# Side-chain preferences of a minibinder against a CatB-related O-acetyltransferase

A protein surface that mixes nonpolar and charged groups poses a difficult chemical problem: a binder must cover the former without stripping water from the latter and leaving them unpaired. The largely helical site considered here, on a CatB-related O-acetyltransferase from Negativicutes, was such a surface, with aliphatic and aromatic side chains lying among lysines, an arginine and an aspartate.

Target sequence: MNLQEKYEVSTKDVLLASAIHTIKGSRTCPDFIYKYSLKKYGHKDNLARYYTEKYSNIPVGKYTWGYRYVRDDIIKSIGSYCSIAIDQLVVPNGHRIDYVSTWNSEIDYPDMKPYVHSTIIGNDVWIGARSIILDNVTIGDGAVIGSGSIITKDVPPYAVVVGANKIIKYRFPDEIIQKLLLMKWWEWDDDKIRESYHLFHDPIKFVDTYSGDMKNGY

Starting binder, 65 residues: SDGGETMEELRADFDEHFGAAKKQYAIAKRRAKTDAKLVGFVARLSAAVAVMEDVKEDLFGEIDQ

The binder met the site with two helices and an N-terminal loop. Each candidate carried a mutation in the binder and was compared with the best design so far, from which it was made. All structures and binding outcomes were predictions, with no measured affinities behind them.

(1) L10->Q replaced a leucine in the first helix that rested against target D31, F32 and K35. The candidate scored below the starting design and was set aside. No reliable binding geometry emerged, though a polar amide was probably a poor partner for the ring of target F32.

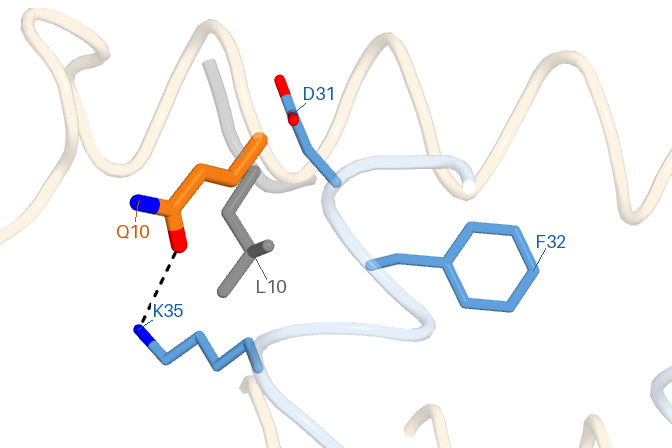
L10->Q beside target D31, F32 and K35, with the old side chain in gray, the new one in orange and target residues in blue. Throughout, dashed lines are the polar contacts of just the one model drawn; the description keeps to bonds found in a majority of the models.

(2) L59->M altered a leucine in the second helix that lay against target K35 and Y36. The mutation was predicted to be harmful, so the starting design stood. The complex could not be modelled with confidence. Since methionine is also nonpolar, the loss may have reflected its flexibility and unbranched shape.

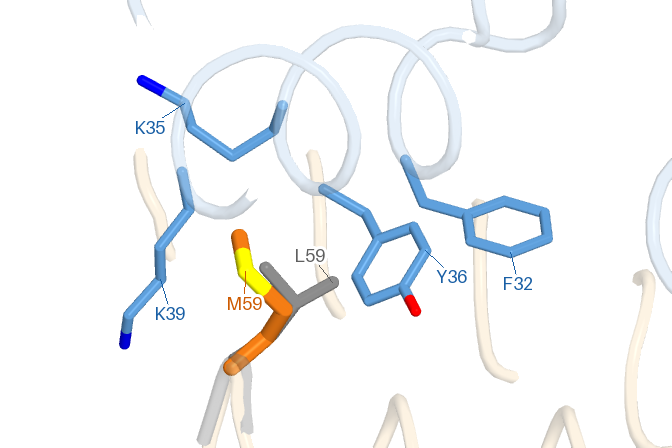
L59->M laid onto the earlier design's pose, with target F32, K35, Y36 and K39.

(3) V51->W changed a second-helix valine in contact with target K12 and L16. This candidate was expected to be a weaker binder than the start and was dropped. Its placement was uncertain, but the indole may have been too bulky for the space that valine occupied.

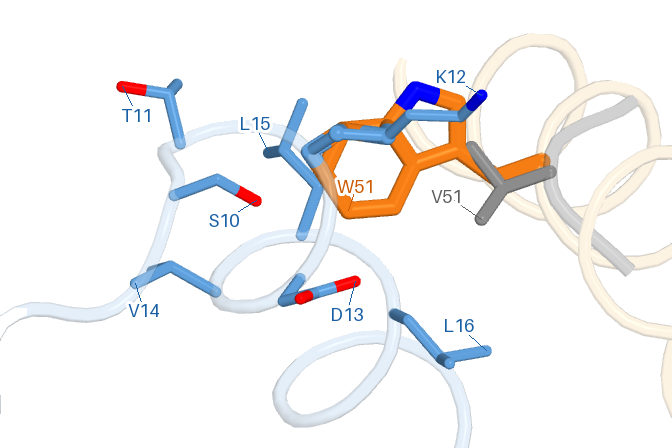
V51->W with target S10, T11, K12, D13, V14, L15 and L16.

(4) L10->V shortened the leucine that touched target D31, F32 and K35. The candidate scored far above the start and became the best design so far. Valine stayed against target F32 and K35 but no longer reached D31, while binder M52 gained contact with target F32. A smaller side chain that remained nonpolar may have let both helices settle better around that ring.

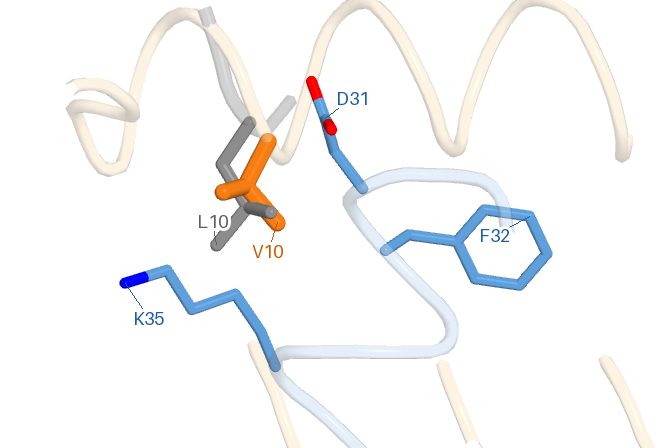
L10->V with target D31, F32 and K35.

(5) D13->L replaced a first-helix aspartate that hydrogen-bonded to the backbone of target D31 and F32 while lying against the like-charged D31. The mutation was predicted to be very harmful and was discarded. No trustworthy pose was obtained. A leucine side chain cannot form hydrogen bonds, and their loss probably outweighed any relief of repulsion.

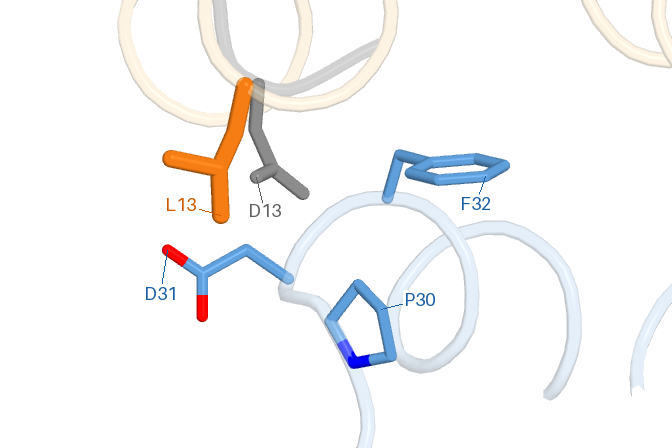
D13->L laid onto the earlier design's pose, with target P30, D31 and F32.

(6) F14->D changed the neighbouring phenylalanine, which leaned on target F32. A much weaker binder was expected, and phenylalanine was retained. The new contacts could not be assigned reliably, but exchanging an aromatic ring for a carboxylate likely removed nonpolar contact and introduced a charge that was costly to bury.

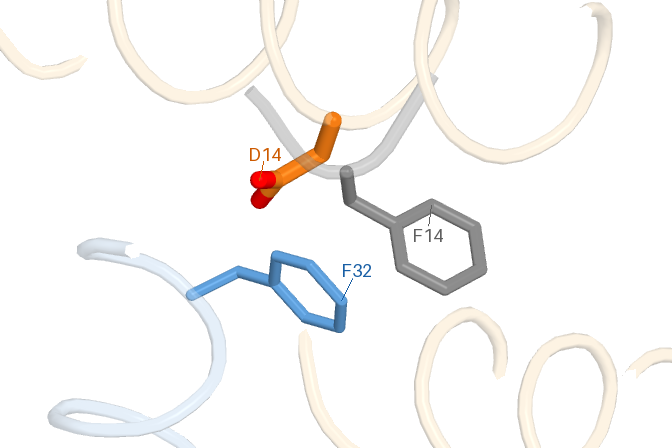
F14->D with target F32.

(7) D13->N put an amide in place of the carboxylate that bonded to the backbone of target D31 and F32. The change was predicted to be harmless but gave no clear gain and was not kept. Asparagine preserved the hydrogen bonds without the repulsion, although binder H17 and M52 lost contact with target I20. Hydrogen bonding thus seemed to matter more here than charge.

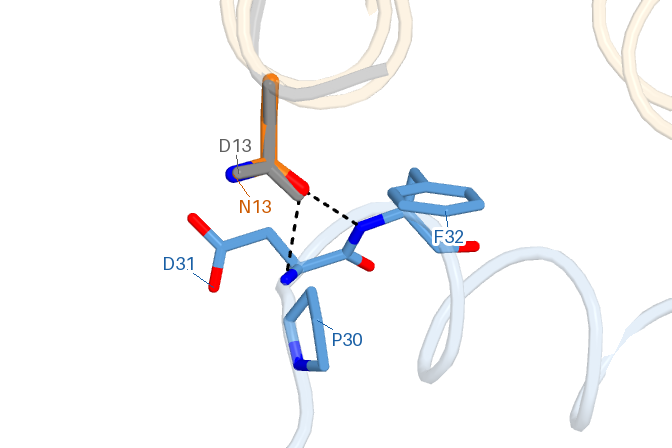
D13->N with target P30, D31 and F32.

(8) L59->W enlarged the leucine lying on target K35 and Y36. The candidate scored far below the best design so far and was rejected. It could not be placed confidently on the target; a broad, rigid indole plausibly did not fit where leucine had.

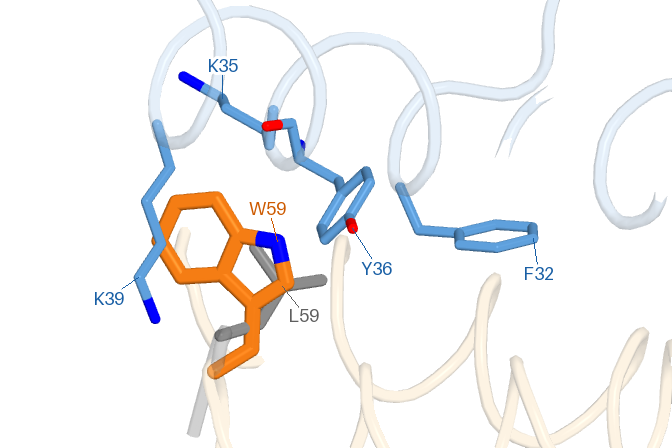
L59->W with target F32, K35, Y36 and K39.

(9) D2->I altered an N-terminal loop aspartate that, in the best design so far, only grazed target Y34 and K35. The two designs scored about level, and aspartate stayed. Isoleucine lay against target I86, and binder E16 gained close contact with target K24. These additions brought no evident benefit, perhaps because contacts at a mobile chain end contribute little.

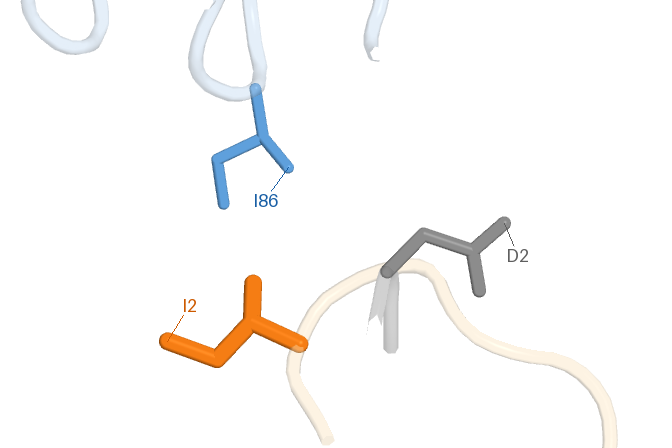
D2->I with target I86, the old binder laid onto the new pose.

(10) E5->K reversed the charge of a loop glutamate that formed a salt bridge with target R68 and touched the like-charged target D31. The mutation was predicted to be neutral and was not carried forward. Lysine still touched D31, but the salt bridge was gone. Relief of repulsion may have been offset by that loss and by a new positive charge near target R68.

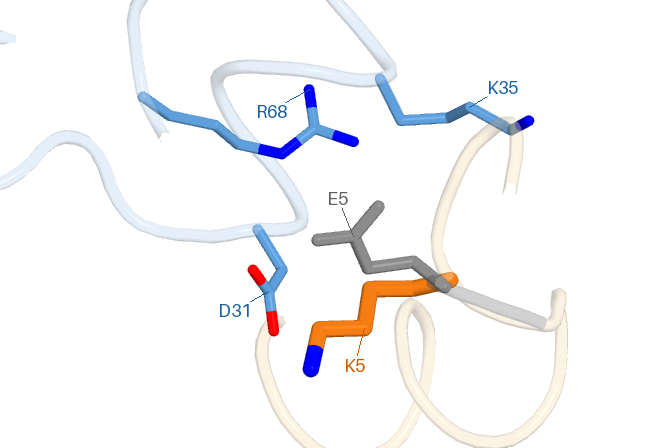
E5->K with target D31, K35 and R68.

(11) E5->L made the same glutamate, beside target D31 and R68, nonpolar. This candidate was expected to be a stronger binder and became the best design so far, carrying L10->V + E5->L. Leucine kept the contact with target D31 and gave up the salt bridge. Because lysine had also removed the negative charge, the gain suggested that an uncharged side chain better suited a position between opposite charges.

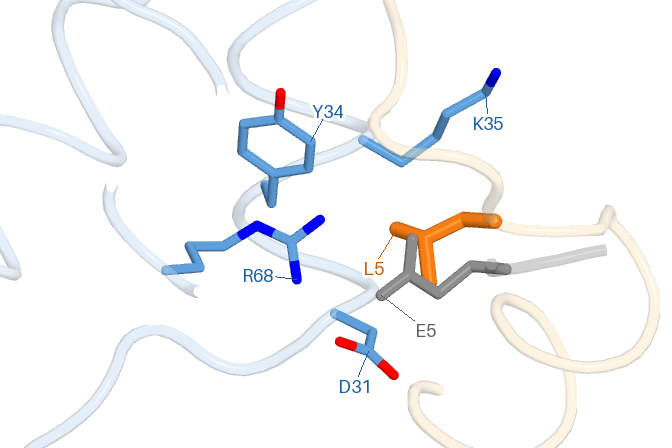
E5->L with target D31, Y34, K35 and R68.

(12) L59->V trimmed the leucine that spanned target K35 and Y36. It was predicted to be strongly harmful, and leucine remained. Valine held on to Y36 but lost K35, presumably because it was too short to reach both.

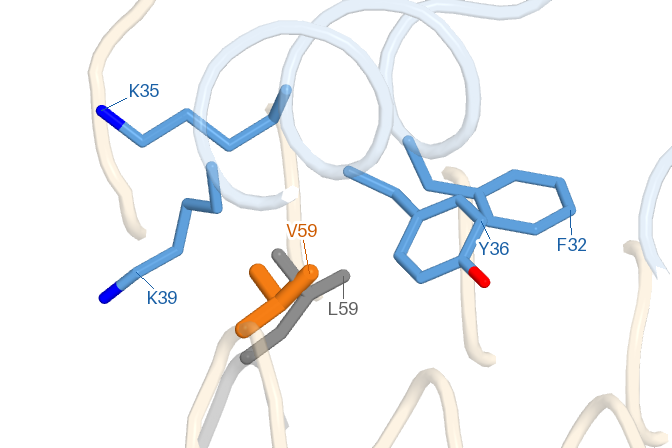
L59->V with target F32, K35, Y36 and K39.

(13) R44->F replaced a second-helix arginine that made only glancing contact with target L15. The candidate scored above the best design so far and took its place. Phenylalanine lay across target L15, S18, A19 and T22; elsewhere, binder S1 gained contact with target W65, and binder M52 left target L16. The small side chains on this target helix probably offered a shallow surface that a flat ring covered better than a flexible, charged arginine.

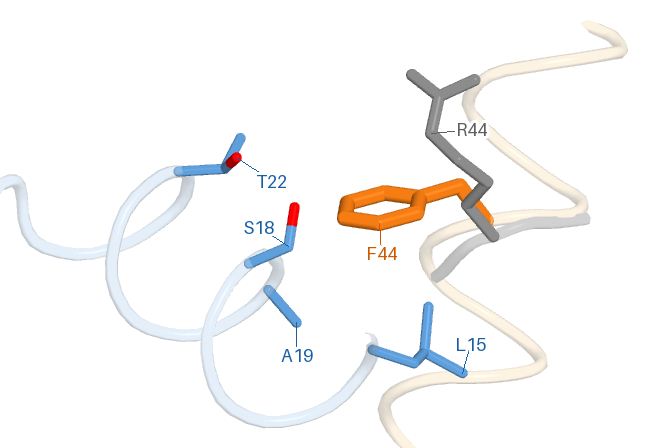
R44->F with target L15, S18, A19 and T22.

(14) D13->E lengthened the aspartate bonded to the backbone of target D31 and F32. A weaker binder was predicted, and the mutation was dropped. Glutamate kept both the hydrogen bonds and the repulsion, and touched target P30, D31 and F32. However, binder M52 and V55 lost target F32, and binder S1 lost its backbone hydrogen bond to target Y34. The extra methylene may have nudged the binder out of position.

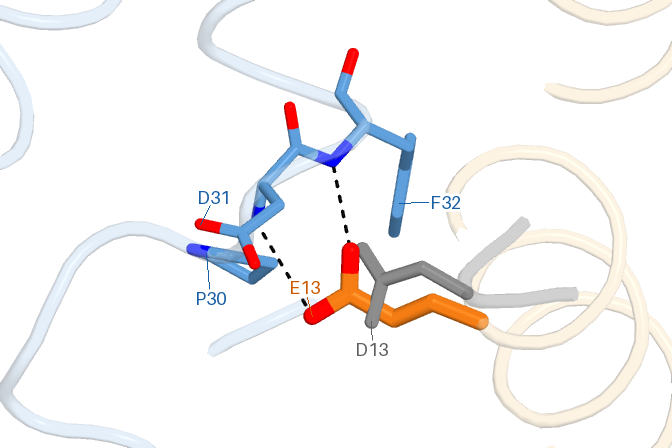
D13->E with target P30, D31 and F32.

(15) L59->F substituted a ring for the leucine, which by then touched target F32, K35 and Y36. The candidate scored far below the best design so far and was not adopted. Phenylalanine contacted target K35, Y36 and K39 but not F32. Binder M52 shifted from target I20 to L16, and binder S1 lost target Y34 and W65, suggesting that accommodating the ring disturbed distant parts of the interface.

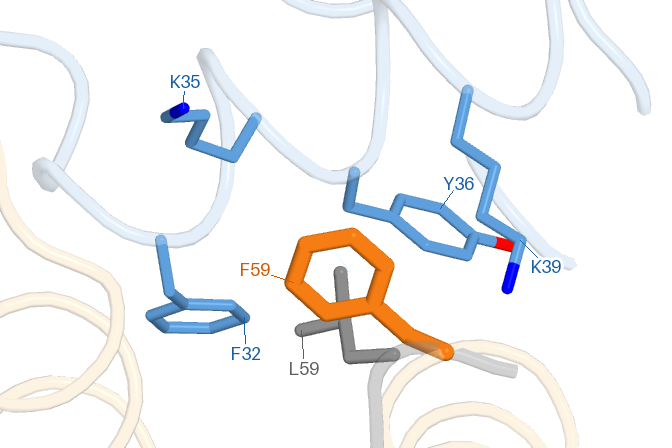
L59->F with target F32, K35, Y36 and K39.

The best design overall was candidate 13, which combined E5->L + L10->V + R44->F. It scored far above the start, and its interface was predicted with confidence.

Final sequence: SDGGLTMEEVRADFDEHFGAAKKQYAIAKRRAKTDAKLVGFVAFLSAAVAVMEDVKEDLFGEIDQ

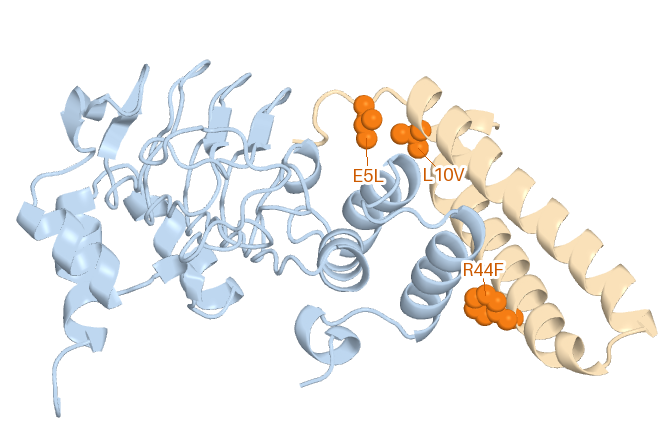
The final complex, with the target in pale blue, the binder in pale orange and the side chains that differ from the start as orange spheres.

Taken together, the predictions favored a largely nonpolar cluster around target F32, formed by binder V10, F14, H17, M52, V55 and L59. Among the residues tried, they preferred a small nonpolar side chain at binder position 10, the aromatic ring at 14 and specifically leucine at 59. Position 13 called for a short hydrogen-bonding residue, aspartate or asparagine, against the target backbone. Beyond this cluster, phenylalanine at 44 and leucine at 5 were favored, while position 2 tolerated either residue examined. Salt bridges from binder E16 and D54 to target K24 and K12, respectively, were present in the final model but were not tested by mutation.

The predictions disfavored glutamine at binder position 10, a charge in place of the ring at 14, a nonpolar or longer side chain at 13, a bulky indole at 51 and every replacement tried at 59, where shape appeared to matter beyond hydrophobicity alone.